Mutational Analysis of a Minibinder Against a Methyltransf_11 Domain-Containing Protein

Target, a Methyltransf_11 domain-containing protein: KCSQSAHNPPGDKLPLANNSVDFVVNSHVLEHFYDPIKTIEEWLRVVKPGGFVYMDIPHKERTFDRPRNRTTLAELIDRHSRPLAGVADAHGHHSVWITEDVLELCRHFNWTVAEWRDSDDKLGIGFTVVLKKT

Starting binder: RIAIIFGYEDEEYTLELPSKELKLSIDLAHEVLDKVEELMEKGKSDEEIKEEIRKILEEARKEQQ

Co-folded model of the target and the binder:
Amino acid sequence: KCSQSAHNPPGDKLPLANNSVDFVVNSHVLEHFYDPIKTIEEWLRVVKPGGFVYMDIPHKERTFDRPRNRTTLAELIDRHSRPLAGVADAHGHHSVWITEDVLELCRHFNWTVAEWRDSDDKLGIGFTVVLKKT
Amino acid sequence: RIAIIFGYEDEEYTLELPSKELKLSIDLAHEVLDKVEELMEKGKSDEEIKEEIRKILEEARKEQQ
Repeated sequence: KCSQSAHNPPGDKLPLANNSVDFVVNSHVLEHFYDPIKTIEEWLRVVKPGGFVYMDIPHKERTFDRPRNRTTLAELIDRHSRPLAGVADAHGHHSVWITEDVLELCRHFNWTVAEWRDSDDKLGIGFTVVLKKT
Repeated sequence: RIAIIFGYEDEEYTLELPSKELKLSIDLAHEVLDKVEELMEKGKSDEEIKEEIRKILEEARKEQQ
């Protein structure tokens, strides 16, 4: 069963139960959310213990975001502390990252990084980080 | 089960897989994402897409044995 909507349910609020899937796999989604910490927490909520979250994220230096400043960990924490209610994230990039920035975020929250790859494969513009739910 | 989320396509898939031993590598995840995108562009049904992804994952599981 699959759902599709032009007015997406937010990816940071999935219609899935806790611990219900083995893998969450996503591409070019995280950068559209004002609060990426909340979004990753939601993906980790739905995945089973021992399961994985695979994230393909656009890299600042390989995309139209190149002239923009990188989003800092402090800014992400601030956003998480003062969330904007109802912000739908279909518009633009709220966050601009290189690979090391996402790894720093994961270390801060003690999210287990099972694997990461700085280079993308076929699209040429992103990097991948894989989290394991422990 | 696998939840696939596309911000670009606004699409979510949940696939029921009876496999306890599947290891999802970055390469395999990219293969799955590429296939989903390909089939969506061809206008395939959700059921057709799920079946093709199931085949990819089953082949990968067998090779991991």

All structures and binding effects described here were computed, not measured.

(1) The first design carried I26G/D46E and was predicted to bind more loosely than the starting binder. In the first helix, I26 had rested against target E115, R117, T128 and V130, while D46 in the second helix had touched target C2. The mutant could not be placed reliably. Glycine's lack of a side chain was a plausible cause, although D46E was not tested separately.

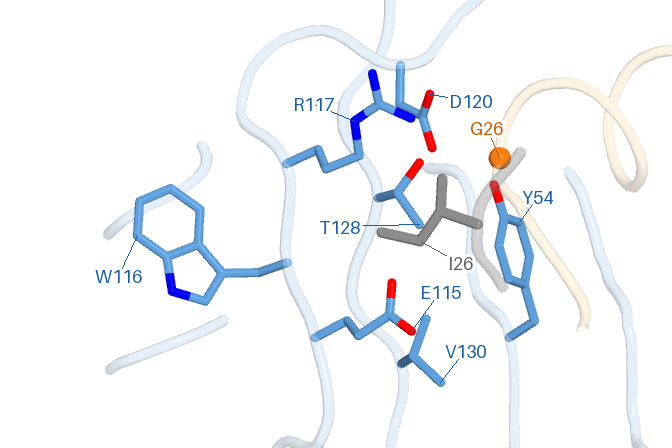
I26G near target E115, R117, T128 and V130, with the old side chain gray, the new one orange and target residues blue. The close-ups each come from a single predicted structure, whose polar contacts are dashed; the text goes by what most predictions agree on, which may be fewer bonds.

(2) With A3L/D34E adopted, the target was expected to be held far more tightly, and this design became the template. Position 3, in the first strand, kept its backbone hydrogen bonds to target F23 and V25, but leucine reached target L16 and V24 where alanine had met V21. E34 in the first helix settled against target K122. Fuller hydrophobic packing may have helped, but neither mutation was isolated.

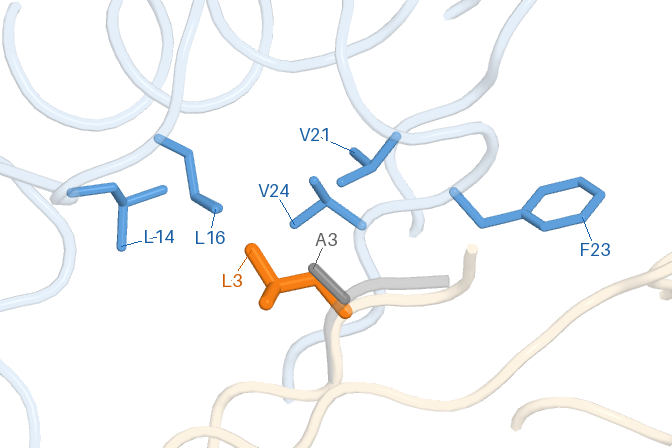
A3L beside target L14, L16, V21, F23 and V24.

(3) E11R/T14P/D27E/E34D was expected to weaken the complex greatly. Positions 11 and 14 in the second strand lost their faint contacts, D34 drew back from target K122, and E27 preserved the salt bridge to target R117. Proline, lacking an amide hydrogen, may have disturbed the strand and shifted the binder.

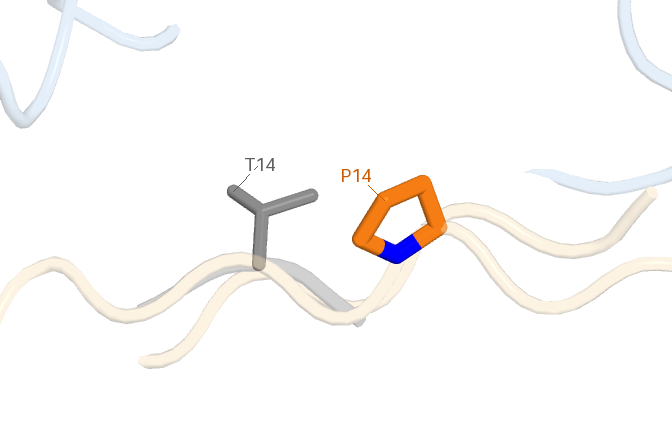
T14P, with the old binder overlaid on the new pose and no target residue close enough to draw.

(4) For L3F/T14E/M40E/R61Y, the prediction was improved binding, and the design replaced the template. As the pose shifted, F3 lay against target L14 and L16 with its backbone bonds intact. E14 only grazed target L16, and helical positions 40 and 61 had no lasting target contact. The aromatic ring's fit against the leucines was a possible, unisolated explanation.

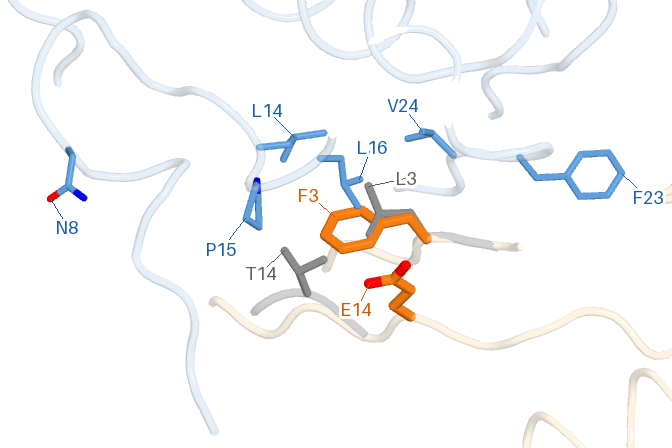
L3F and T14E near target L14, P15, L16 and V24.

(5) Under I4R/F6K/L24Y/A29L, modelled binding was far worse. In the loop before the first helix, L24 had contacted target F23 and Y54 and hydrogen-bonded to Y54 through its backbone; tyrosine retained only F23. In the first strand, K6 gave up packing against target S27. New contacts from R4 to target V25 and L29 to target F23 apparently did not compensate.

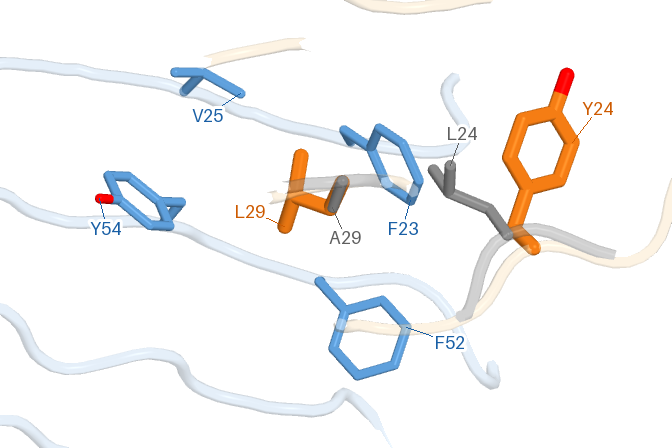
L24Y and A29L near target F23, F52 and Y54, with the old binder overlaid on the new pose.

(6) I5F/E11S/E14Y/L24Y yielded a much looser predicted binder than the template. Y24 again lost target Y54, and although Y14 gained target L16, S11 drew back from target C2. Strand residue F5 left target N26, V29 and W43 and bonded to the backbone of F23 and V25 instead of V25 and S27, suggesting that the ring fitted isoleucine's site poorly.

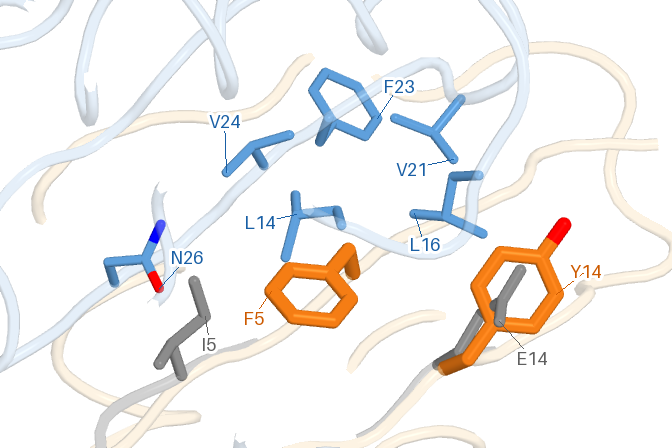
I5F and E14Y near target L14, L16 and V24, with the old binder overlaid on the new pose.

(7) If R1L/F3Y/I5L/L22F were adopted, the target was predicted to be held about equally tightly, so the template stayed. Y3 reproduced the contacts of F3, L5 kept most of those of I5, and loop residue 22 still only brushed target F23. L1 lost a hydrogen bond to target S20, but the backbone pairing survived, which probably explained the tolerance.

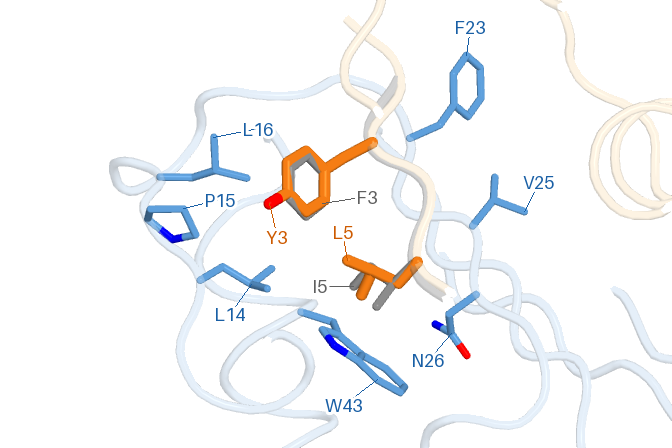
I5L and F3Y near target L14, L16, N26 and W43.

(8) D10L/E11K/L24Q/E34F was expected to leave the complex much weaker. Polar Q24 exchanged target Y54 for F52, F34 could not keep the template's salt bridge to target K122, and K11 left target C2. Loop residue L10 reached target P15, but the repeated loss of Y54 hinted that leucine helped anchor position 24.

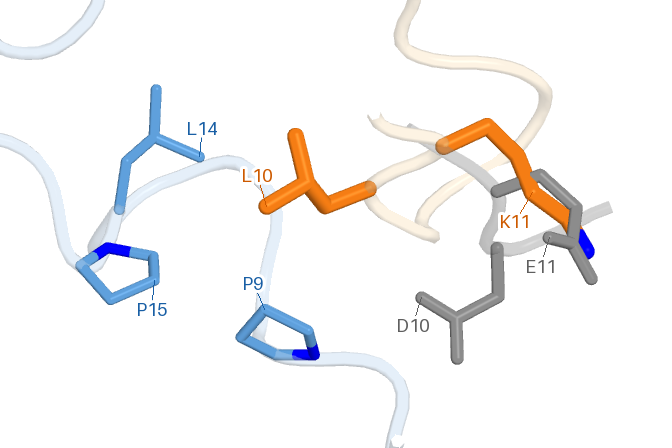
D10L and E11K near target P9, L14 and P15, with the old binder overlaid on the new pose.

(9) The computed result for E14D/L24S/I26E/D27M was a sharp deterioration in binding, and no reliable pose emerged. The mutations removed the hydrophobic side chains at 24 and 26 and the charge that paired with target R117. E26 may also have been repelled by target E115.

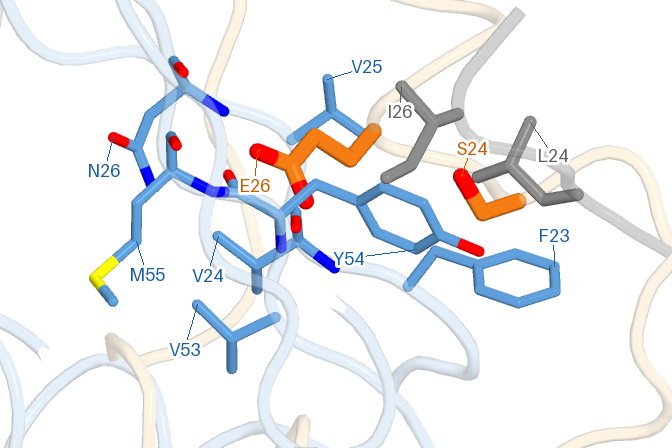
I26E and L24S near target F23, V25 and Y54, with the variant overlaid on the earlier design's pose.

(10) Under G7Q/D10I/S25Y/E34D, predicted binding was much poorer. G7, in the first strand, had bonded backbone to backbone with target S27, and glutamine lost this pairing, perhaps because its side chain crowded the site. The binder moved, with I10 meeting target P9 and L14 and loop residue Y25 meeting target D22, F23 and F52. D34 kept its salt bridge.

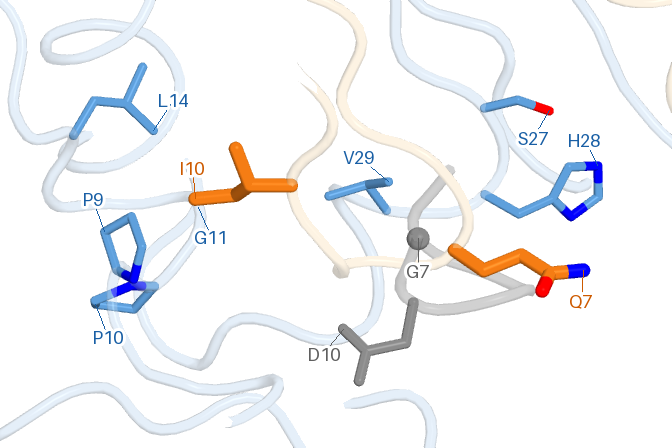
D10I and G7Q near target P9, L14, S27 and V29, with the old binder overlaid on the new pose.

(11) E11R/S19L/E34D/E37K gave a tighter predicted binder, which became the template. None of the new side chains, in the second strand, following loop and first helix, contacted the target steadily, and the salt bridge to target K122 vanished. The first strand slid along the target, so that F3 paired with target D22 and F23, and I5 with target F23 and V25. This register may have been more favorable, but the contacts did not explain how the mutations produced it.

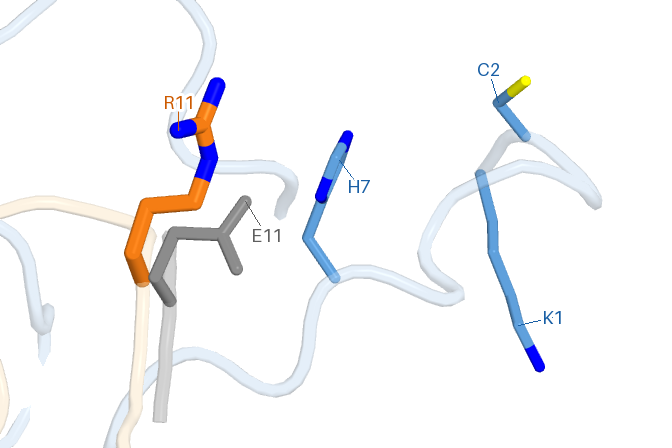
E11R near target K1, C2 and H7.

(12) With I2F/D10G/D27P/A29G in place, the target was expected to be held far more weakly. F2 kept isoleucine's contacts with target D22 and F23, and G10 gained a backbone bond to target H28. However, P27 lost the salt bridge to target R117, and L24 left target Y54, to which G29 now hydrogen-bonded. Proline and glycine may have unsettled the start of the helix.

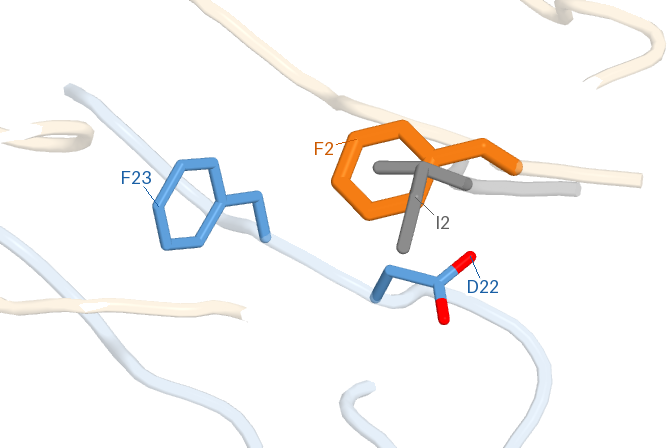
I2F beside target D22 and F23.

(13) I5D/E12Q/L24M/H30N was expected to weaken the complex substantially. D5 left target L16 and V21, a nonpolar patch presumably unsuited to a charge, and the strand returned to its earlier register. M24 traded target Y54 for F52, while the hydrogen bond from helix position 30 moved from target T128 to Y54. Q12 remained peripheral.

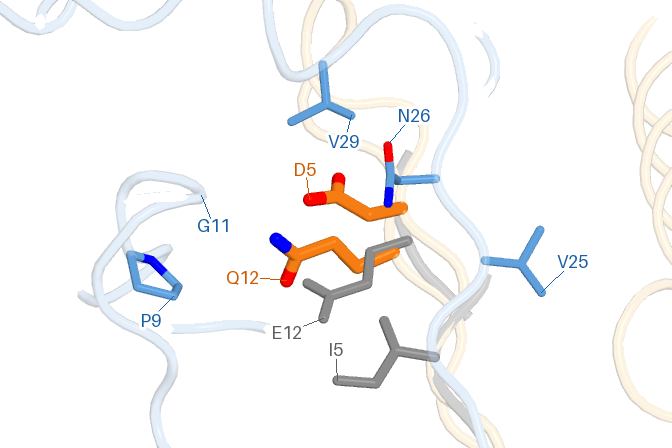
I5D and E12Q near target P9, V25 and V29, with the old binder overlaid on the new pose.

(14) For I2L/R11A/I26T/L33A, the models indicated a steep decline in binding. T26 hydrogen-bonded to target E115 but lost R117, T128 and V130. Helix residue A33 touched target Y54 instead of V25 and S27, and L2 lost target F23. The smaller helix side chains probably left the target surface poorly covered.

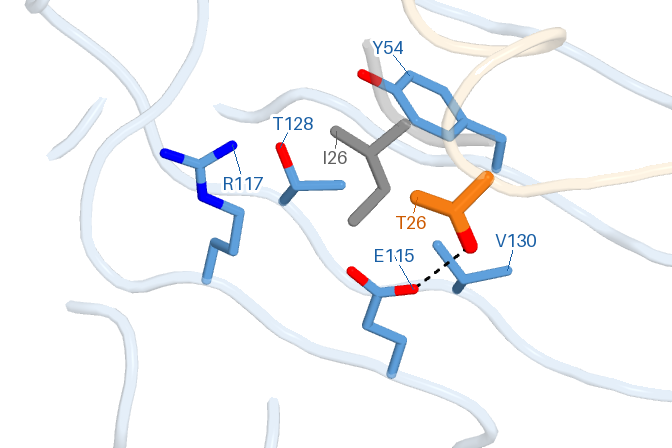
I26T near target E115, R117, T128 and V130.

(15) Under F6Y/L22F, computed binding was far worse. F22 still contacted target F23, but position 6 moved from target V25 to S27, and F3 lost its pairing with target D22. Since L22F had been tolerated in design 7, suspicion fell on the added hydroxyl, although that earlier template had a different register.

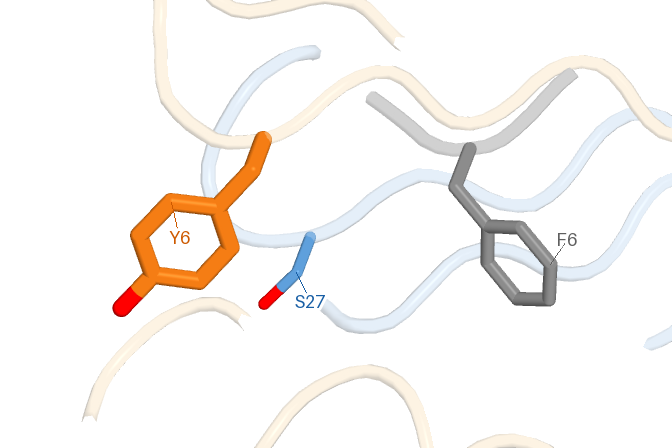
F6Y beside target S27, with the old binder overlaid on the new pose.

(16) F3L/I4K/E12Y/H30F produced a far looser predicted binder. L3 lost its backbone pairing, and K4 took over the place of I5 against target L16 and V21, likely a poor setting for lysine. Y12 barely reached the target, while F30 exchanged the hydrogen bond to target T128 for contacts with D121 and K122.

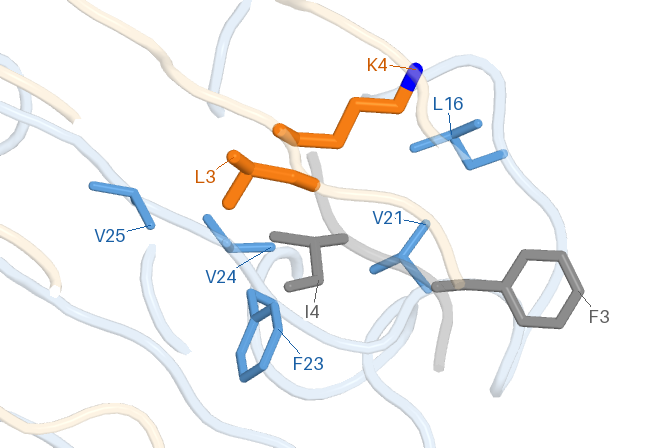
F3L and I4K near target L16, V21, F23 and V25, with the old binder overlaid on the new pose.

(17) Were K44Y/K50M adopted, the target was predicted to be held about as tightly, and the template was retained. Loop residue Y44 stayed clear of the target. M50 in the second helix reached target K1 and C2, a peripheral contact that seemed to add little.

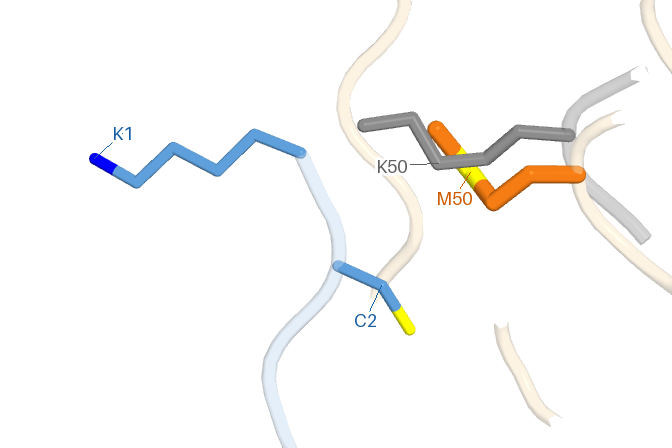
K50M beside target K1 and C2.

Design 11, which built on designs 2 and 4, was the best overall and was predicted to bind far better than the starting binder: RIFIIFGYEDREYELELPLKELKLSIDLAHEVLDKVKELEEKGKSDEEIKEEIRKILEEAYKEQQ

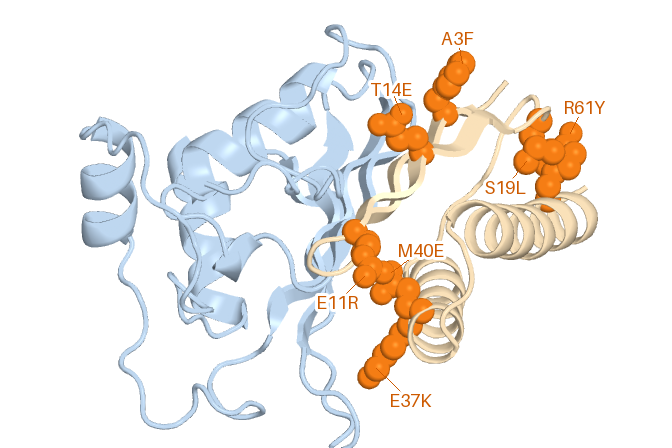
The final complex, with the target pale blue, the binder pale orange and side chains differing from the start shown as orange spheres.

Because mutations came in groups, individual preferences remained inferences. The predictions favored a binder strand paired with the target backbone from D22 to S27, with an aromatic residue at binder position 3, an aliphatic one at 5, phenylalanine at 6 and glycine at 7. Beyond the strand, they favored L24 against target F23 and Y54, and I26 against target E115, R117, T128 and V130. Supporting these were an acidic residue at 27 for target R117, H30 bonded to target T128, and L33 over target V25 and S27. The models disfavored designs that put charges at binder positions 4 to 6, replaced L24, made position 26 small or polar, or introduced proline into a strand or helix.